User: The target is the bacterial phosphohistidine phosphatase SixA: MELFLVQHGDARPEQEDPTRPLSERGWKDVERVAHAAARLDLRMDAIMHSGKLRARQTAEILARELRPARGCRDLTGLSPNDDPAIIGDMIAKGDKRPTMFVGHMPHLSRLASTLLVGDAGKELIAFRMGAIVHLEGDHSGWRLKWILTPELVP

The starting nanobody is: EVQLVESGGGLVQPGGSLRLSCAASGFIIGFVNIAWFRQAPGKEREGVSGIVTRIGRTYYADSVKGRFTISSDNAKNTVYLQMNSLRPEDTAVYYCARLVFGRASNILKGKMDYWGKGTLVTVSS

How does it sit?

Expert: In the binder's CDR1, Phe27, Ile28 and Phe31 cover a patch around target Met1, Ala92 and Trp142. CDR2 lies by target Gly118. CDR3 reaches target Pro84, Ala85 and the Asp119 loop, and its Arg98 forms a salt bridge with target Asp89. All structures and binding outcomes here come from computation rather than experiment.

User: Does isoleucine in place of Gly102 strengthen the binder's hold?

Expert: No, predicted binding gets weaker. Isoleucine keeps the backbone hydrogen bond to target Ala120 and adds one to Gly118, but binder residues 101, 103 and 104 each lose packing. The bulk may displace those neighbours.

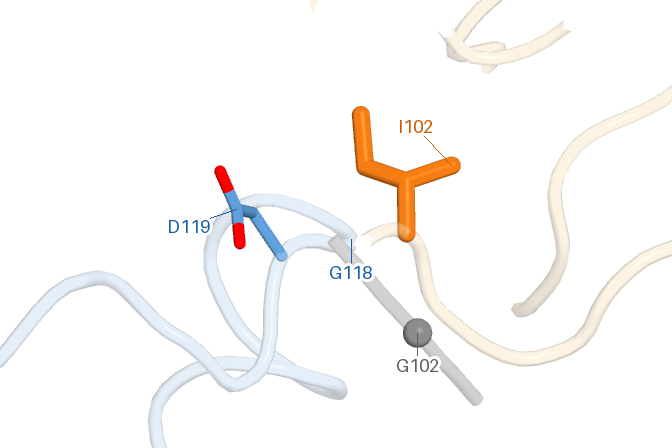
Isoleucine (orange) in place of Gly102 (gray), with target Gly118 and Asp119 (blue). The close-ups each come from a single predicted structure, whose polar contacts are dashed; some don't hold up in repeat predictions, and the text doesn't count them.

User: Is binding worse or better with serine in place of Asn33, tyrosine in place of Arg54 and leucine in place of Ala104?

Expert: Far worse, most likely, with no reliable pose predicted. The original residues hydrogen-bond to target Gly118, Thr114 and Asp119 respectively, but no single substitution can be blamed.

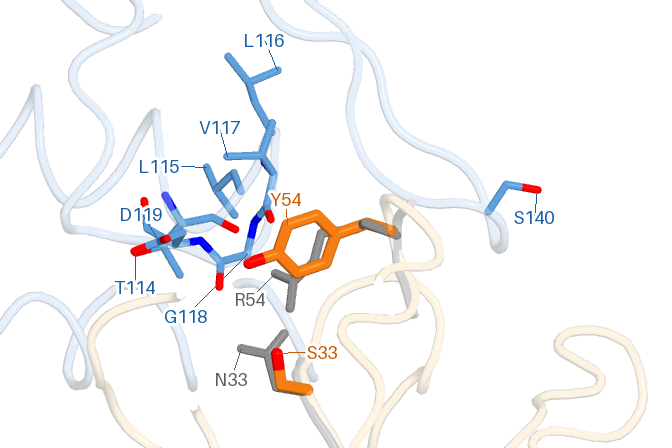
Binder Tyr54 and Ser33 laid onto the earlier pose, with target Thr114 and Gly118.

User: With arginine in place of Asn33 and leucine in place of Phe101, does the mutant hold on as well?

Expert: No, it is predicted to hold far less well, and its placement is uncertain. Arginine may be too long to copy asparagine's bond to the target's Gly118 backbone, though the ring against target Pro84 and Ala85 also goes.

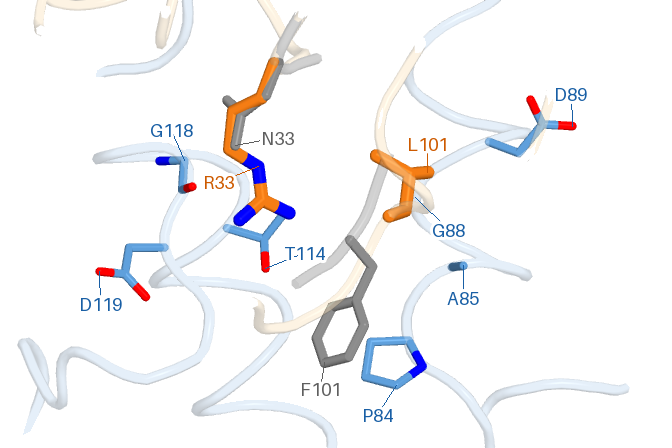
Binder Leu101 and Arg33 laid onto the earlier pose, with target Pro84 and Gly118.

User: With alanine in place of Val52 and proline in place of Gly102, is binding tightened or loosened?

Expert: Greatly loosened, by the look of the prediction, which settles on no pose. Proline might disrupt glycine's backbone pairing with target Ala120, while alanine shortens a side chain grazing target Val117 and Gly118.

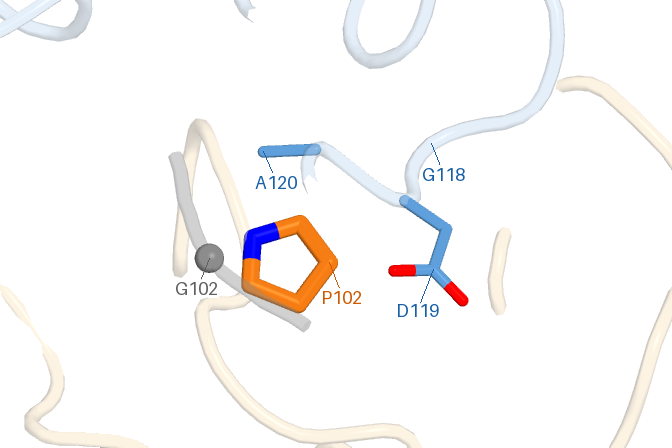
Binder Pro102 laid onto the earlier pose, with target Gly118 to Ala120.

User: Does a mutant with lysine in place of Gly26, tryptophan in place of Phe101 and aspartate in place of Gly102 outperform the best design so far?

Expert: No, it is predicted to underperform badly, without a dependable pose. Tryptophan could crowd target Pro84, and the new lysine and aspartate could meet like charges at target Lys93 and Asp119.

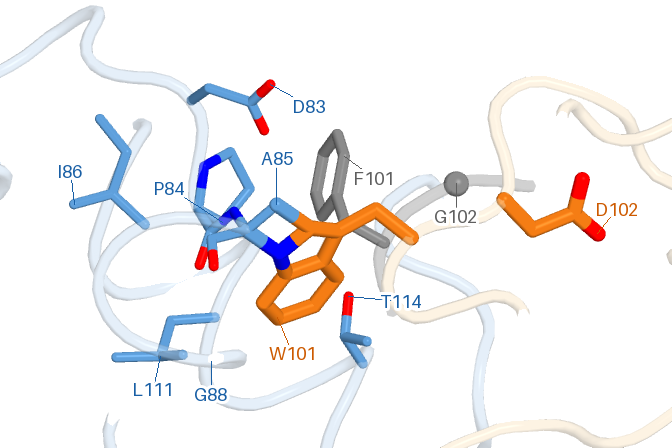
Binder Trp101 and Asp102, with target Pro84, Ala85 and Thr114.

User: Does asparagine in place of Arg54 strengthen the hold?

Expert: Yes, it strengthens predicted binding and gives the best design so far. Arginine bonds to the backbone of target Thr114; asparagine instead bonds to those of Leu115, Leu116 and Trp142. The short amide seems to seat the binder better, as Ile55 now meets target Val117 and framework Asn74 bonds to target Ser140.

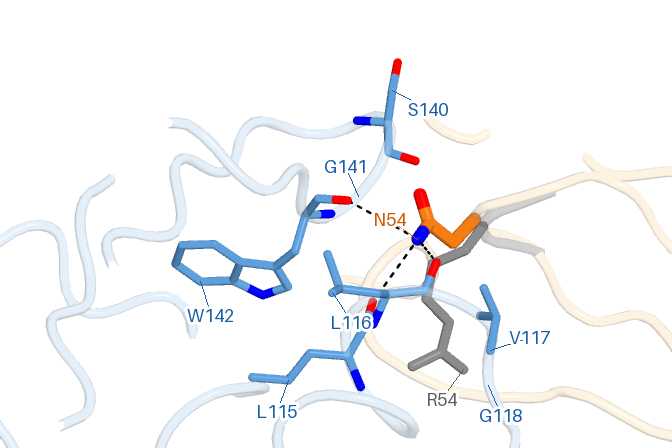
Asparagine in place of Arg54, with target Leu115, Leu116 and Trp142.

User: From there, is binding worse or better with arginine in place of Phe101 and valine in place of Ala104?

Expert: Far worse, the prediction says. Of phenylalanine's target partners, arginine keeps Ala85 but loses Pro84, Arg110 and Ala120, perhaps because its charge suits that patch poorly. Valine adds contact with target Gly118; its own effect is unclear.

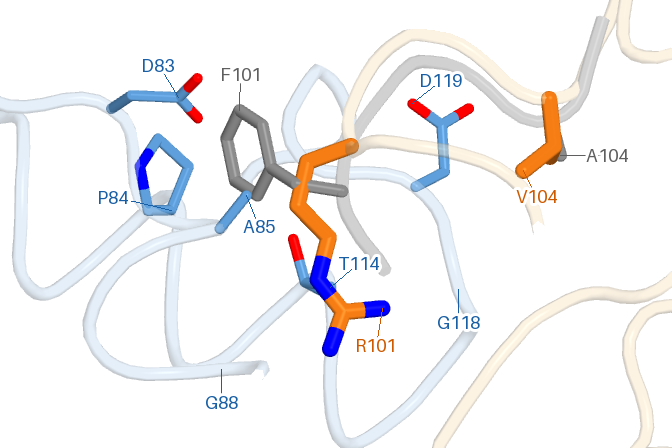
Binder Arg101 and Val104, with target Ala85, Gly118 and Asp119.

User: Does the binder hold on as well with lysine in place of Phe27, isoleucine in place of Asn54 and tyrosine in place of Phe101?

Expert: No, its modelled hold is far weaker, with no trustworthy placement. Isoleucine cannot make asparagine's side-chain hydrogen bonds, though altered packing at target Ala92 and Pro84 could also contribute.

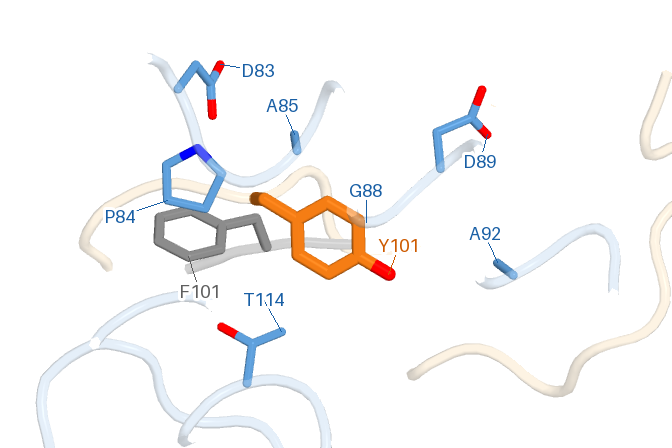
Binder Tyr101 laid onto the earlier pose, with target Pro84 and Ala85.

User: With methionine in place of Ile28 and aspartate in place of Ser105, is binding tightened or loosened?

Expert: Much loosened, as modelled. Methionine loses isoleucine's contacts with target Met1 and Gly94 and its backbone bond to Ala92. Serine brushes target Asp119, whereas aspartate finds no lasting partner, possibly through repulsion.

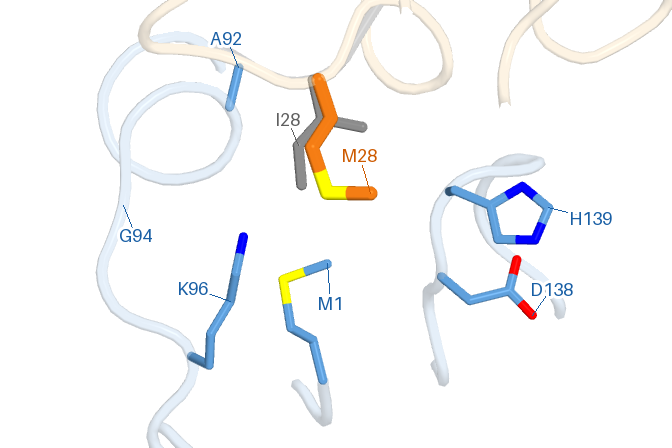
Methionine in place of Ile28, with target Met1, Ala92 and His139.

User: Is it correct that alanine in place of Val52, alone, outperforms the best design so far?

Expert: No, it is predicted to fall far short, with no clear pose. Valine only grazes target Val117 and Gly118, so the contacts don't explain this; it may support CDR2's shape.

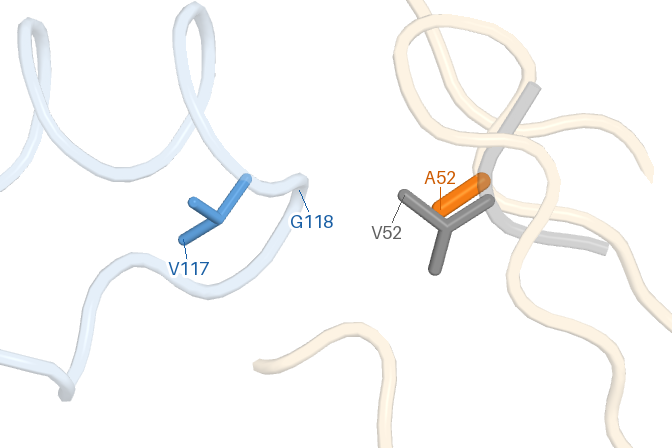
Alanine in place of Val52, with target Val117 and Gly118.

User: Does glutamate in place of Asn106 strengthen the hold?

Expert: No, predicted binding stays roughly where it was. Neither residue consistently touches the target, and asparagine stays.

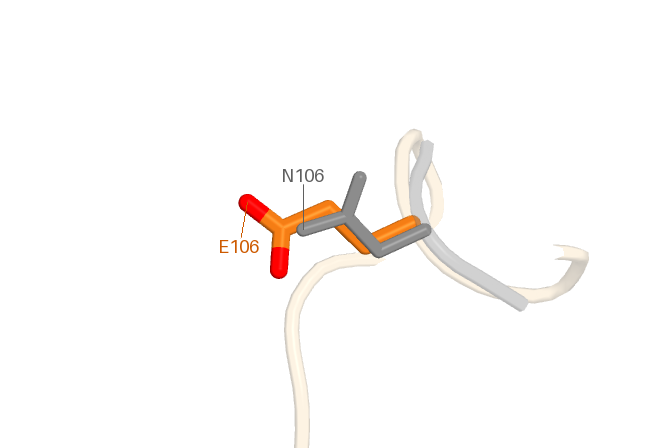
Glutamate in place of Asn106, with no target residue close enough to draw.

User: Is binding worse or better with proline in place of Thr53, valine in place of Phe101 and glutamine in place of Lys109?

Expert: Better, by prediction, and all three carry forward. Valine keeps target Pro84 and Ala85 and trades Arg110 and Ala120 for Thr114, suggesting a compact hydrophobic group suffices. Proline only skims target Ser140 but may stiffen CDR2, and glutamine makes no regular contact. The credit cannot be divided.

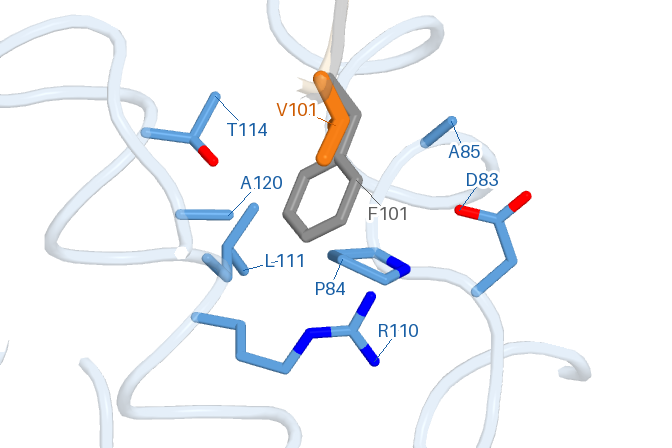
Valine in place of Phe101, with target Pro84, Ala85 and Thr114.

User: Does the binder hold on as well with tyrosine in place of Phe27 and leucine in place of Arg98?

Expert: No, it is expected to hold less well. Tyrosine gains a hydrogen bond to target Asp89, but leucine gives up the salt bridge to that same residue, plausibly a poor trade.

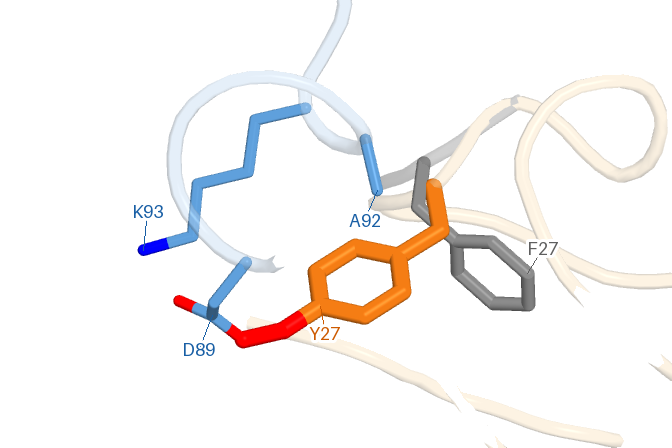
Tyrosine in place of Phe27, with target Asp89, Ala92 and Lys93.

User: With isoleucine in place of Val52 and arginine in place of Leu99, is binding tightened or loosened?

Expert: Tightened, by the look of the prediction, making this the best design so far. Isoleucine rests against target Gly118, which valine hardly reaches. Position 99 has no stable target contact either way, but could help indirectly.

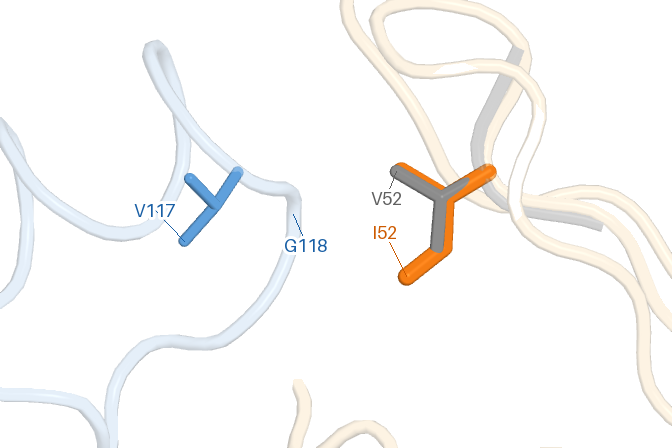
Isoleucine in place of Val52, with target Val117 and Gly118.

User: On this background, does glutamate in place of Asn106 outperform the best design so far?

Expert: No, computed performance is on par. The position again lacks a steady target partner, and the substitution is not kept.

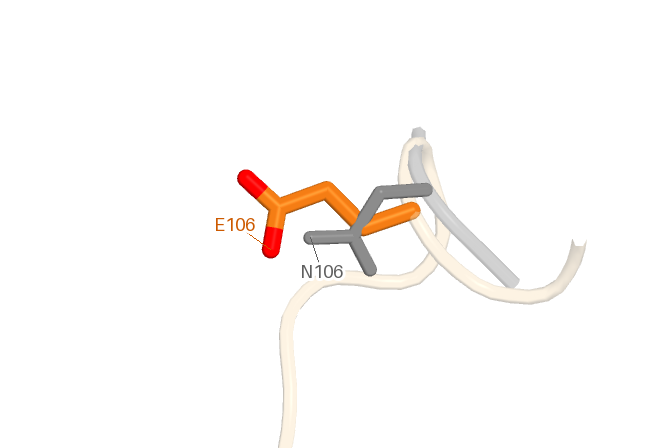
Glutamate in place of Asn106, with no target residue in drawing range.

User: Does restoring valine in place of Ile52, threonine in place of Pro53 and leucine in place of Arg99 strengthen the hold?

Expert: No, predicted binding gets weaker. Valine gives up the fuller contact with target Gly118, which fits a preference for isoleucine, though the other reversals may matter too.

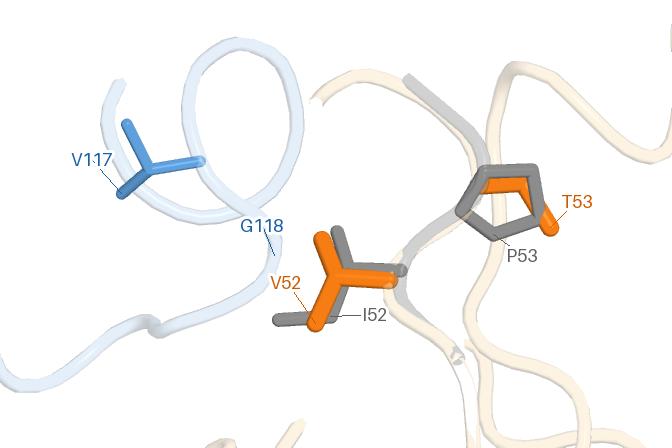
Binder Val52 and Thr53, with target Val117 and Gly118.

User: Is binding worse or better with methionine in place of Ile28 and arginine in place of Asn54?

Expert: Far worse, as computed. Methionine preserves isoleucine's contacts this time. Arginine loses hydrogen bonds to target Leu115, Leu116 and Arg143, and binder Asn74 loses its bond to target Ser140. That points toward position 54 without isolating it.

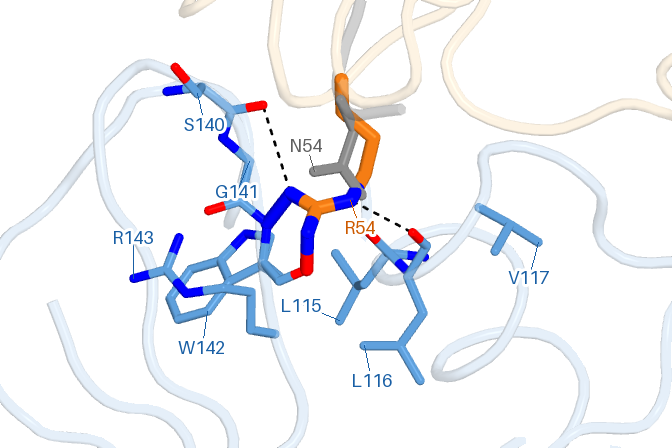
Arginine in place of Asn54, with target Leu116, Trp142 and Arg143.

User: Does the binder hold on as well with tyrosine in place of Phe27 and serine in place of Gly30?

Expert: No, it is predicted to hold less well. Tyrosine still lies against target Ala92. Serine bonds to the backbones of target His139 and Gly141, but binder Asn74 loses its contacts with target Ser140, so the two may compete for that loop.

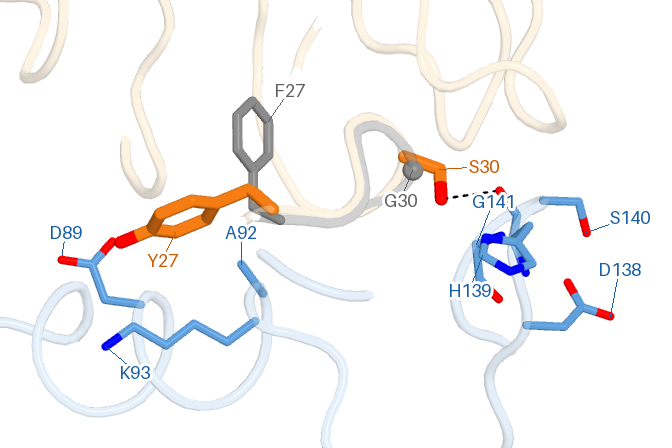
Binder Ser30 and Tyr27, with target Ala92 and His139 to Gly141.

User: Which design is best overall?

Expert: The one carrying Ile52, Pro53, Asn54, Arg99, Val101 and Gln109: EVQLVESGGGLVQPGGSLRLSCAASGFIIGFVNIAWFRQAPGKEREGVSGIIPNIGRTYYADSVKGRFTISSDNAKNTVYLQMNSLRPEDTAVYYCARRVVGRASNILQGKMDYWGKGTLVTVSS

It is predicted to bind far better than the start, with a confidently modelled interface.

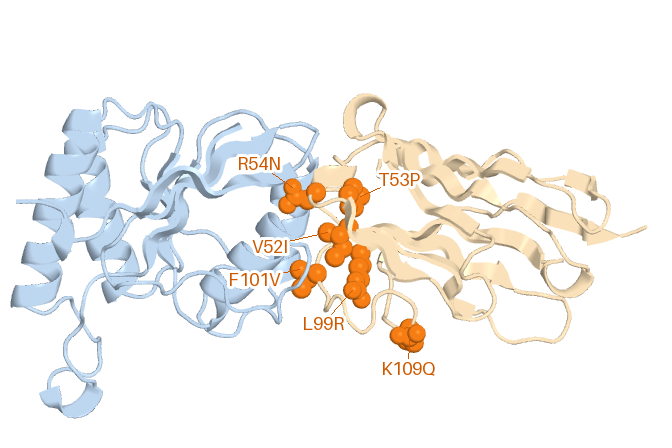
The final complex, with the target pale blue, the binder pale orange and changed side chains as orange spheres.

User: What does this target want from a binder?

Expert: The predictions favor hydrogen bonds to its backbone, flanked by hydrophobic packing. The clearest preference is a short amide at binder position 54, facing target Leu115, Leu116 and Trp142. Binder Asn33, Asn74 and Gly102 supply further backbone bonds.

The favored packing comes from aromatic Phe27 and Phe31 and branched Ile28 around target Ala92, isoleucine at 52 against target Gly118, and valine at 101 against target Pro84 and Ala85. Arg98 supplies a positive charge for target Asp89.

The predictions argue against alanine at binder position 52, arginine at 54 and bulk at 102. Less certainly, since the evidence comes from combined substitutions, they disfavor replacing Ile28, Gly30, Asn33 or Arg98, or putting a charge or larger ring at 101.